# Reading a Nanobody Interface: Substitutions Against a DUF3168 Domain Protein

The target is a DUF3168 domain-containing protein from Rhizobiaceae. The binder covers a face built from β-strands and the loops beside them. Its greasy, aromatic parts include Phe39, Phe41, Trp69, Phe113 and Val124. Around them lie many acidic residues, among them Asp34, Asp48, Asp67, Asp115 and Asp117, with a basic Lys119 near the edge.

The binder is a nanobody, a single antibody domain that makes contact mostly through three loops, CDR1 to CDR3. Residues are numbered sequentially along each chain. Structures and binding outcomes alike are computed here, not measured.

Target sequence: MSVSVSLQDLVLDLLKSARAVSDIVNGRIIDGPDEDTTFPFISFGPDDSVRDDAECIPGRRQTMQLDCWSRDQGKLWPCKRLVDAVVGALHEAEGELSVGALASLRVVLARTFLDGDGKTAHGVVQVTATVEEPVE

Starting binder sequence: EVQLVESGGGLVQPGGSLRLSCTTSTSTFSLYAMGWYRQAPGKQRELVASIDYNGFKIYADSMKGRFTISRDNARNTVFLEMNNLTTEDTAVYYCNAKRFPPGLGEVAYWGQGTQVTVSS

Computed backbone of the complex, before any changes:
């Protein structure tokens, strides 16, 4: 099991156990949403994307992106509320990884904006984990 | 640094169809949300369709049902299928790529555009 998979499992668990998040999305944390996906929901960023253009320090940092989605006739506040709940669930959260030891978890980006259709609100949250390798 | 190259524009009769393609120069295409925008003379650039890296699609209201956006991550290409074209669809069509590099704000790239002309 990789650090990336272990981190995704931890993030999923933190989001599912946060009442502020679950009250909004009702378990809709979705990989691969389609046109019929019920708003609001959260989706995961691409698995391979974090390393290629990443500004992170090599080796012991992993960054994940979460996308928050709402559609309320062009209103941003419902998506802003969801983003705030996600930040609250993840920023400086503690937890156990199945691979390595989590030293810190920090939200490094949180933004909300309307998509080009003027109707869909989109939140981008990025979280960076610092992971310590086992000593031996 | 990311270059976007549109193709597939041209002259077509009303009721006709065109397929636009946009190929990117980046090996990290799968990180980008892709979009098609258009601009007619004297008008503001407007969204036609977008598709995020998960395949989630958004269309402007007037395009839904007539236009279809898709992506092929293996070929670093985004497509726009345009059906039932009218003279009001005449515009320069631009490809757009967006992402949020870790810890940074939005980064966006634009192609140079491809002309679509609908005329009898």
């Amino acid at each position: 099991m990789s650090v990336s998979v272990s981190l995704q499992d931890l993030v999923l668990d933190l989001l599912k156990s946060a009442r502020a998040v679950s009250d909004i999305v009702n378990g809709r944390i979705i990989d691969g949403p389609d046109e019929d996906t019920t708003f609001p929901f959260i989706s995961f960023g691409p698995d391979d994307s974090v390393r290629d253009d990443a500004e992170c320090i090599p080796g012991r940092r992993q960054t994940m992106q979460l996308d928050c989605w709402s559609r309320d006739q062009g209103k941003l506040w419902p998506c802003k509320r969801l983003v705030d709940a996600v930040v609250g669930a993840l920023h400086e959260a503690e937890g156990e990884l199945s691979v390595g030891a989590l030293a810190s978890l920090r939200v490094v980006l949180a933004r909300t904006f309307l998509d080009g259709d003027g109707k869909t609100a989109h939140g981008v949250v990025q979280v960076t984990a610092t992971v310590e390798e086992p000593v031996e | 640094e990311v270059q976007l190259v549109e193709s597939g524009g041209g002259l077509v009769q009303p009721g006709g169809s065109l397929r636009l393609s946009c190929t990117t120069s980046t090996s990290t295409f799968s990180l980008y949300a892709m979009g098609w925008y258009r601009q007619a003379p004297g008008k503001q650039r407007e969204l036609v369709a977008s598709i995020d890296y998960n395949g989630f699609k958004i269309y402007a209201d007037s395009m839904k049902g007539r236009f279809t956006i898709s992506r092929d991550n293996a070929r670093n290409t985004v497509f726009l299928e345009m059906n039932n074209l009218t003279t009001e669809d005449t515009a320069v069509y631009y490809c757009n790529a967006k992402r949020f590099p870790p810890g940074l704000g939005e980064v966006a790239y634009w192609g140079q555009g491809t002309q679509v002309t609908v005329s009898s």

Each trial changes the working design, which is the best binder so far. A substitution is carried forward only if the predicted binding improves.

## Trial 1

What happens to affinity for the target when tyrosine 53 to arginine is introduced into the binder?

Predicted affinity falls sharply, so tyrosine stays. Tyr53 sits in CDR2, where it packs against the target's Gly45, Pro46 and Asp67 and hydrogen-bonds to Gln65 and Asp67. The model cannot place Arg53 with confidence. Arginine's positive charge might seem welcome beside Asp67, so the likelier problem is the loss of a flat aromatic ring against Pro46.

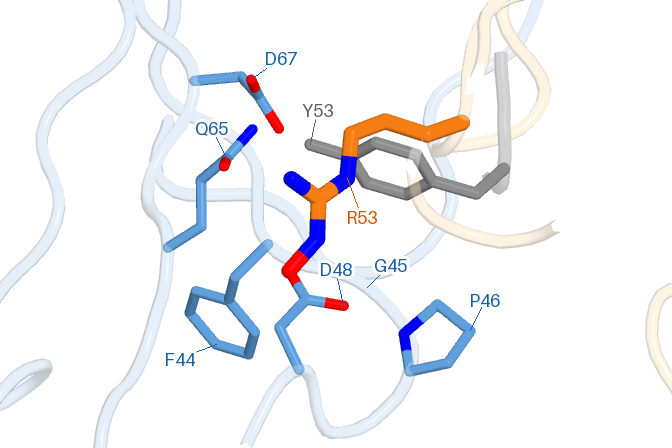
Close-up of tyrosine 53 to arginine, with the old side chain in gray, the new one in orange and target residues including Pro46, Gln65 and Asp67 in blue. These views use one predicted model apiece and draw its polar contacts as dashes; the text goes by what most predictions agree on, which may be fewer bonds.

## Trial 2

Does glycine 103 to tryptophan hurt the binder's binding?

Yes, the predicted binding is worse, and glycine is kept. Gly103, in CDR3, uses its backbone to hydrogen-bond with the target's Gln126. Trp103 loses that bond and instead lies against Arg61, Val108 and Thr128. Elsewhere, the binder's Lys57 now packs on Glu35, while its Asp52 comes close to the like-charged Asp67. A plausible reason for the loss is bulk: the largest side chain replaces the smallest residue, and the new contacts don't make up for it.

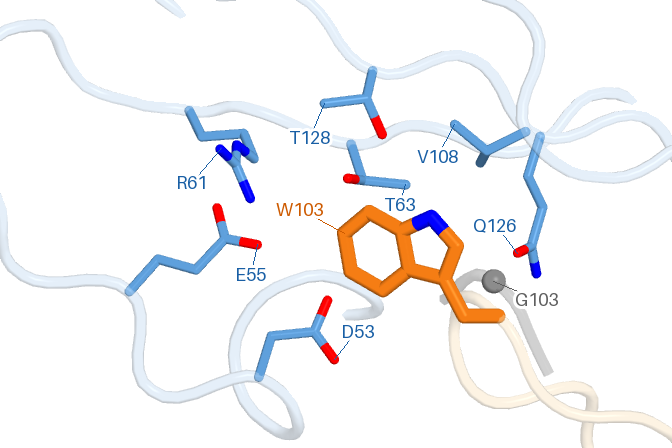
Close-up of glycine 103 to tryptophan, with target residues including Arg61, Val108, Gln126 and Thr128.

## Trial 3

Are serine 30 to methionine and leucine 31 to arginine, made together, bad news for binding?

No, it's neutral news: predicted binding is about the same, and the working design is unchanged. Both residues are in CDR1. Residue 30 has no lasting contact with the target as serine or as methionine. Leu31 only grazes Pro46 and Asp48, whereas Arg31 packs on Pro46, hydrogen-bonds to the backbone of Asp47 and forms a salt bridge with Asp48. Those added contacts bring no predicted gain, and the contacts alone don't show what offsets them.

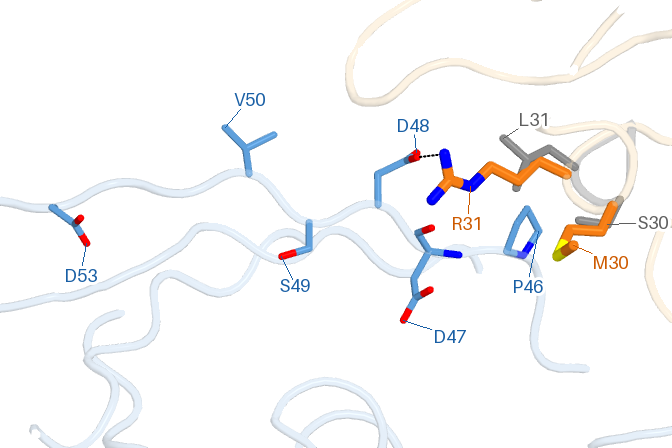
Close-up of serine 30 to methionine and leucine 31 to arginine, with target residues including Pro46, Asp47 and Asp48.

## Trial 4

Will the target be bound less tightly after phenylalanine 100 to aspartate?

Yes, much less tightly, according to the prediction, so phenylalanine remains. Phe100 in CDR3 presses its ring onto the target's Phe113 and Val124, and its backbone hydrogen-bonds to Gln126. With aspartate, the model finds no reliable placement for the residue. The probable cause is polarity: a small, charged side chain is a poor partner for a greasy patch.

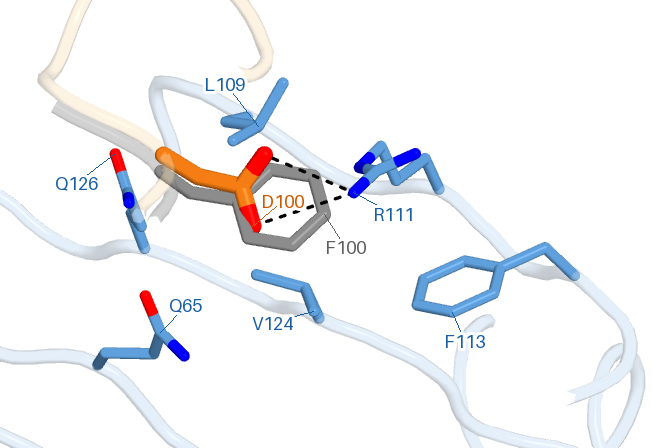
Close-up of phenylalanine 100 to aspartate, with target residues including Phe113, Val124 and Gln126.

## Trial 5

What happens to affinity for the target when tyrosine 53 to histidine is introduced into the binder?

Predicted affinity rises, and His53 joins the working design. In this CDR2 position, histidine still packs on Gly45 and Pro46. It gives up tyrosine's contacts with Gln65 and Asp67, but its side chain gains a hydrogen bond to the backbone of Phe44. Histidine is smaller than tyrosine yet still aromatic and polar, which may let it keep the packing while finding a better polar partner.

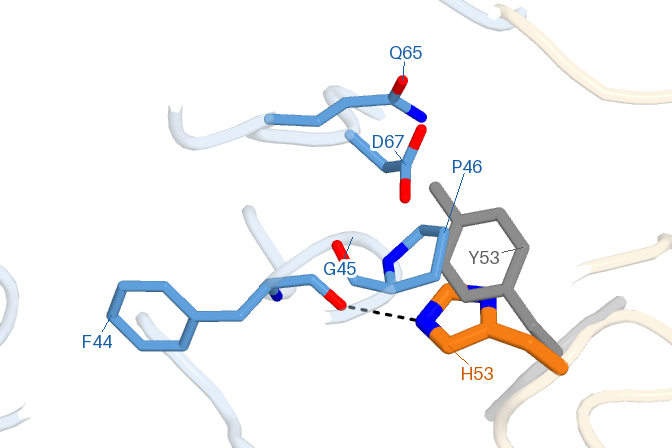
Close-up of tyrosine 53 to histidine, with target residues including Phe44, Pro46, Gln65 and Asp67.

## Trial 6

Does lysine 57 to threonine hurt the binder's binding?

Yes, the model predicts a large loss, and lysine is restored. Lys57 lies in CDR2 and makes only slight contact with the target's Glu35. Thr57 has no dependable modelled position. Threonine does remove a positive charge near an acidic residue, but so faint a contact doesn't explain so large a drop.

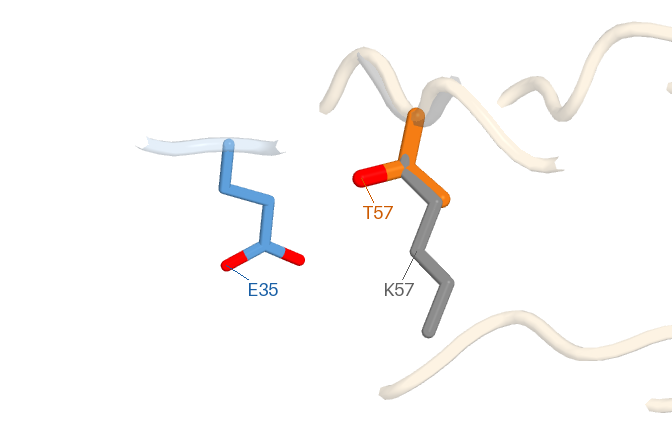
Close-up of lysine 57 to threonine, laid onto the earlier design's pose, with target residue Glu35.

## Trial 7

Are phenylalanine 56 to arginine and lysine 57 to histidine, introduced as a pair, bad news for binding?

Yes, predicted binding suffers badly, and neither is carried forward. Both positions are in CDR2. Phe56 is buried among the target's Pro33, Asp34, Phe39, Phe41 and Trp69, while Lys57 only skims Glu35. Neither replacement can be positioned confidently. Putting a charged arginine among aromatic residues is a likely contributor, but the pair doesn't show how the damage is shared.

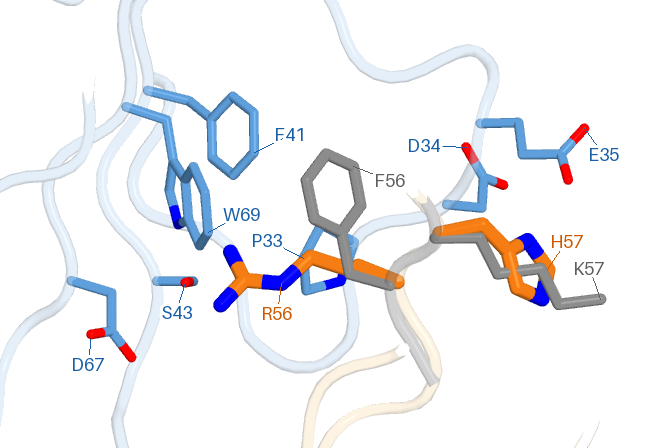
Close-up of phenylalanine 56 to arginine and lysine 57 to histidine, laid onto the earlier design's pose, with target residues including Pro33, Glu35, Phe41 and Trp69.

## Trial 8

Will the target be bound less tightly after serine 50 to histidine and proline 102 to leucine?

Yes, less tightly, by the model's estimate, so both are dropped. In CDR2, Ser50 scarcely meets Asp115, while His50 hydrogen-bonds to it. In CDR3, Pro102 packs on Asp48 and Thr63, but Leu102 keeps only Thr63. Farther off, the binder's Arg99 gains a salt bridge with the target's Asp52, and Phe56 loses its packing on Phe39. That last loss may outweigh the new polar contacts, though the two substitutions can't be separated.

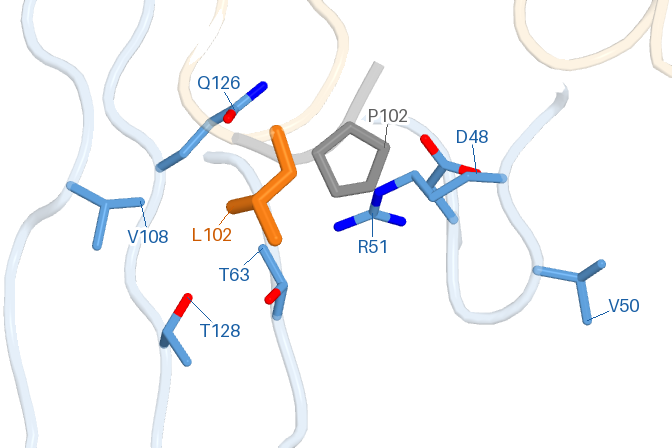
Close-up of proline 102 to leucine, with target residues including Asp48, Thr63 and Val108.

## Trial 9

What happens to affinity for the target when leucine 31 to asparagine and aspartate 52 to glutamate are introduced into the binder?

Predicted affinity rises, and both enter the working design. Asn31 in CDR1 packs on Pro46, just as leucine did. In CDR2, Asp52 sits near the target's like-charged Asp67. Glu52 is near both Asp67 and Asp115, which looks unfavorable, but it also packs on Trp69. Glutamate's extra length may make that contact possible, yet the pair leaves open which substitution helps.

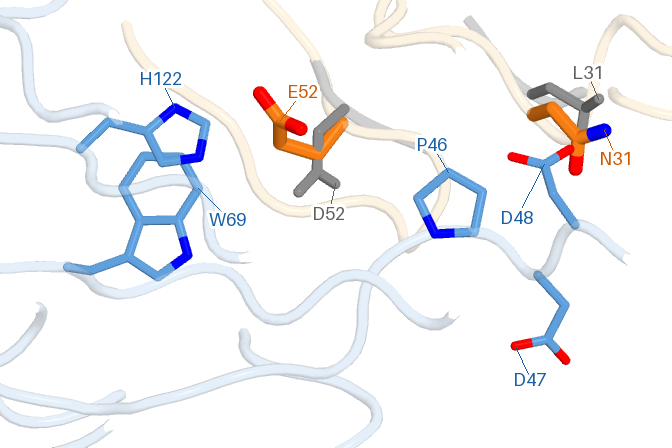
Close-up of leucine 31 to asparagine and aspartate 52 to glutamate, with target residues including Pro46, Asp48 and Trp69.

## Trial 10

Does glycine 105 to threonine hurt the binder's binding?

Yes, binding is predicted to weaken, and glycine returns. Gly105, in CDR3, lightly brushes the target's Arg111, and Thr105 has no lasting contact at all. So small a change at the surface hardly accounts for the result. Glycine is unusually flexible, so the loop may need that freedom here.

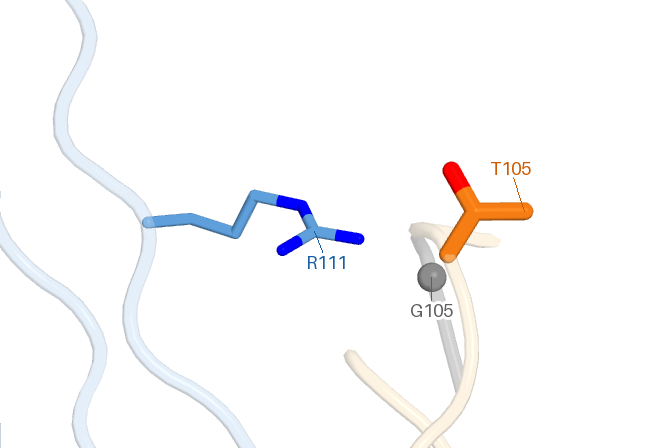
Close-up of glycine 105 to threonine, with target residue Arg111.

## Trial 11

Are glutamate 52 to tryptophan and asparagine 54 to glycine, taken together, bad news for binding?

Yes, the predicted loss is large, and the working design keeps Glu52 and Asn54. Both are CDR2 residues. Trp52 packs on the target's Trp69 and His122 and no longer sets a negative charge near Asp67 and Asp115. Asn54 packs on Pro33, whereas Gly54 just grazes Gly32 and Pro33. Losing the asparagine side chain may matter, but the trial can't assign the blame.

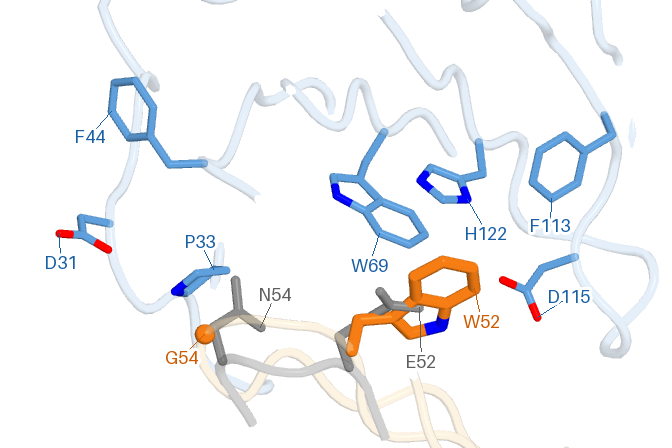
Close-up of glutamate 52 to tryptophan and asparagine 54 to glycine, with target residues including Pro33, Trp69 and His122.

## Trial 12

Will the target be bound less tightly after phenylalanine 56 to asparagine and proline 102 to glycine?

Yes, far less tightly in the model, so both are rejected. Phe56 in CDR2 packs on Pro33, Phe39, Phe41 and Trp69; Pro102 in CDR3 packs on Asp48 and Thr63. Neither new residue has a trustworthy placement. Both substitutions remove packing surface, and the contacts can't divide the loss between them.

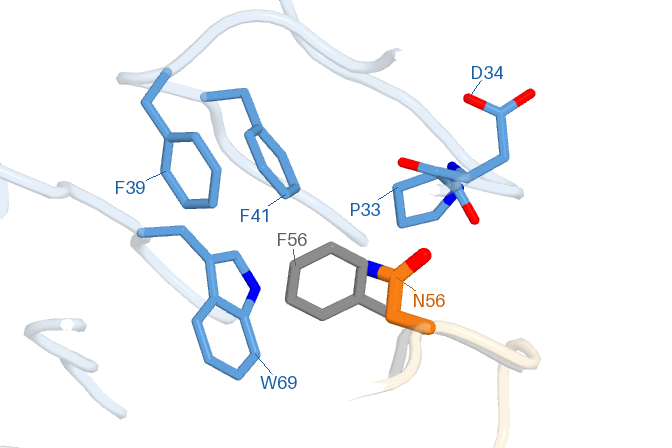
Close-up of phenylalanine 56 to asparagine, laid onto the earlier design's pose, with target residues including Pro33, Phe39, Phe41 and Trp69.

## Trial 13

What happens to affinity for the target when phenylalanine 56 to tyrosine is introduced into the binder?

Predicted affinity falls steeply, and phenylalanine stays. Tyr56 still packs on Pro33, Phe41 and Trp69 and touches Asp34, but it loses Phe39. His53 also loses its hydrogen bond to the backbone of Phe44. Tyrosine is phenylalanine plus a hydroxyl group, so the likely trouble is that this extra polar group fits poorly in an aromatic pocket.

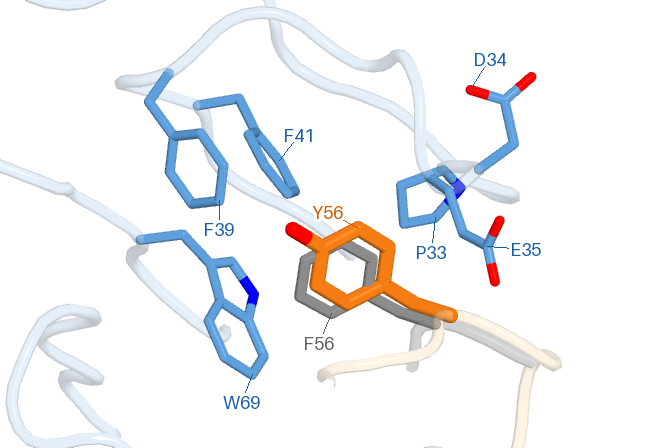
Close-up of phenylalanine 56 to tyrosine, with target residues including Pro33, Phe39, Phe41 and Trp69.

## Trial 14

Does phenylalanine 100 to arginine hurt the binder's binding?

Yes, severely, by prediction, and the substitution is discarded. In the working design, Phe100 packs on the target's Leu109, Phe113 and Val124, with its backbone bonded to Gln126. Arg100 can't be placed with any certainty. Aspartate failed here too, which suggests that charge of either sign is unwelcome against this greasy surface.

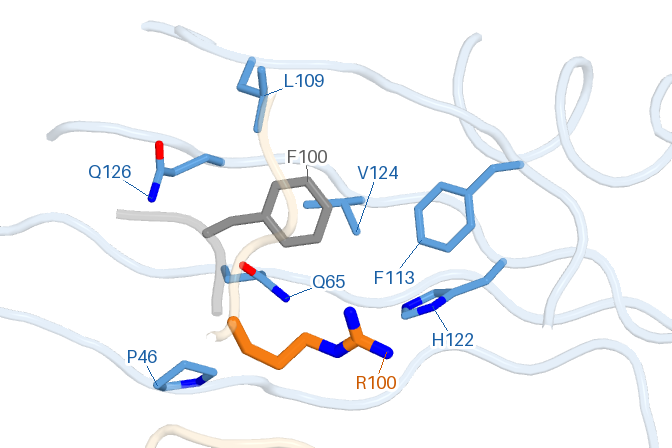
Close-up of phenylalanine 100 to arginine, with target residues including Leu109, Phe113, Val124 and Gln126.

## Trial 15

Is asparagine 31 to phenylalanine bad news for binding?

No, it's neutral news: binding is predicted to be about the same, and Asn31 is retained. This CDR1 residue packs on Pro46 as asparagine, and on Pro46 and Asp48 as phenylalanine. Meanwhile, Gly103 loses its backbone hydrogen bond to Gln126. The added packing and the lost bond may roughly cancel.

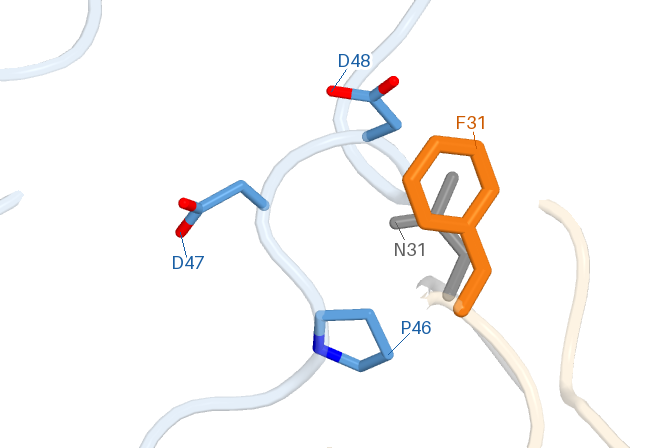
Close-up of asparagine 31 to phenylalanine, with target residues Pro46, Asp47 and Asp48.

## Trial 16

Will the target be bound less tightly after serine 50 to glycine?

Yes, much less tightly, the model predicts, so serine is kept. Ser50 is a CDR2 residue with only marginal contact with Asp115, and Gly50 has no secure modelled position. The contacts don't explain a loss this large. Added flexibility in the binder is one possibility.

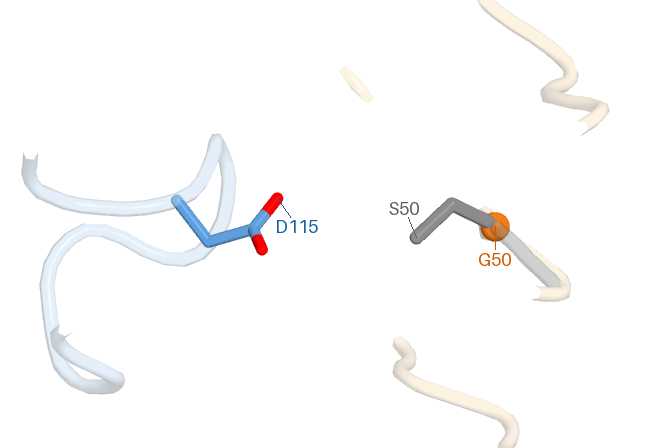
Close-up of serine 50 to glycine, laid onto the earlier design's pose, with target residue Asp115.

## Trial 17

What happens to affinity for the target when glutamate 52 to tryptophan and histidine 53 to tyrosine are introduced into the binder?

Predicted affinity falls, and the working design stands. In CDR2, Trp52 again packs on Trp69 and His122. Tyr53 recovers the starting design's contacts with Gly45, Pro46, Gln65 and Asp67 but gives up histidine's bond to the Phe44 backbone. Phe100 also loses Leu109. The result agrees with the earlier preference for histidine over tyrosine, though the pair doesn't isolate it.

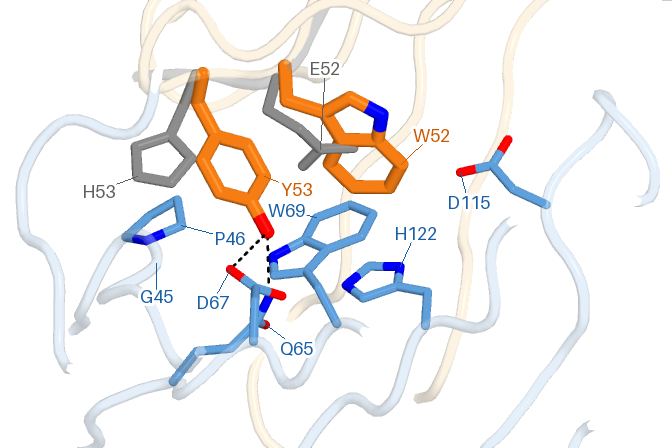
Close-up of glutamate 52 to tryptophan and histidine 53 to tyrosine, with target residues including Pro46, Gln65, Trp69 and His122.

## Trial 18

Does combining isoleucine 58 to aspartate with phenylalanine 100 to tyrosine hurt the binder's binding?

Yes, the predicted damage is large, and neither is adopted. Ile58 in CDR2 packs on the target's Trp69, Asp115, Asp117 and Thr120, while Phe100 in CDR3 covers Leu109, Phe113 and Val124. Neither replacement settles into a credible position. Asp58 would bring a negative charge towards two aspartates, a likely source of repulsion, but tyrosine's share is unknown.

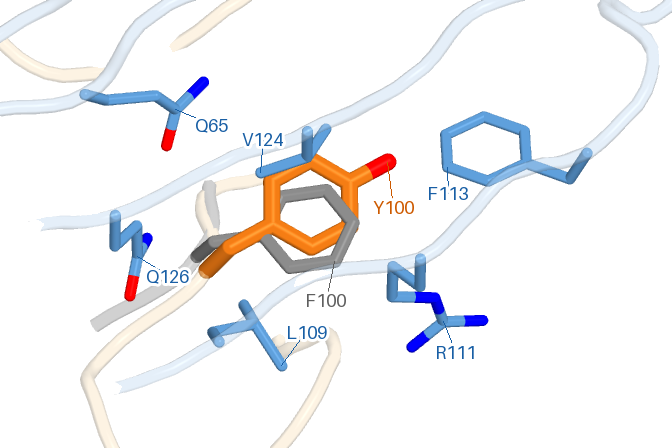
Close-up of phenylalanine 100 to tyrosine, with target residues including Leu109, Phe113, Val124 and Gln126.

## The best design and what this target wants

The best design is the starting binder with tyrosine 53 to histidine, leucine 31 to asparagine and aspartate 52 to glutamate. It is predicted to bind far better than the start.

Final binder sequence: EVQLVESGGGLVQPGGSLRLSCTTSTSTFSNYAMGWYRQAPGKQRELVASIEHNGFKIYADSMKGRFTISRDNARNTVFLEMNNLTTEDTAVYYCNAKRFPPGLGEVAYWGQGTQVTVSS

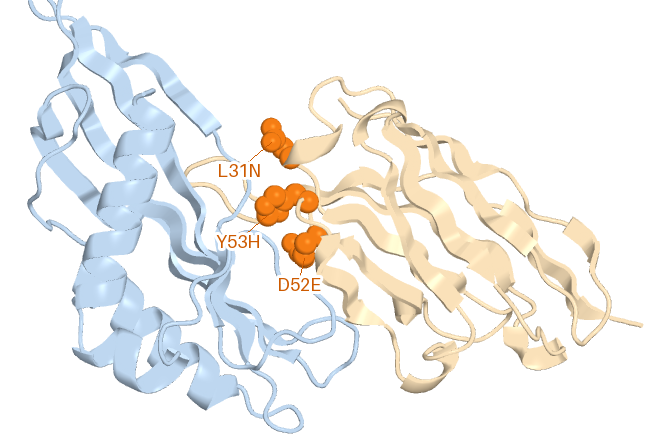
The whole final complex, with the target in pale blue, the binder in pale orange and the side chains that differ from the start as orange spheres.

The predictions favor two greasy anchors. Position 56 wants phenylalanine: even tyrosine alone is costly. Position 100 also wants phenylalanine, since aspartate and arginine each fail alone; tyrosine was tried only alongside another substitution.

Position 53 favors histidine over tyrosine, and arginine should be avoided. Position 52 seems to suit glutamate, although each change there came with another. Position 31 is tolerant. Isoleucine at 58 is a sensible choice beside the target's aspartates, but its evidence also comes from a pair.

Small residues deserve respect: glycine at 103 and 105 and serine at 50 are best kept, as is Lys57, even where contacts don't say why. Pro102 and Asn54 are safer left alone, though neither was tested singly. Leu47 against Gly116 and Asp117, and the salt bridges from Asp61 to Lys119 and from Arg99 to Asp48, complete the modelled interface but remain untested. Above all, avoid placing charge in the aromatic pockets, and don't assume that more contacts mean tighter predicted binding.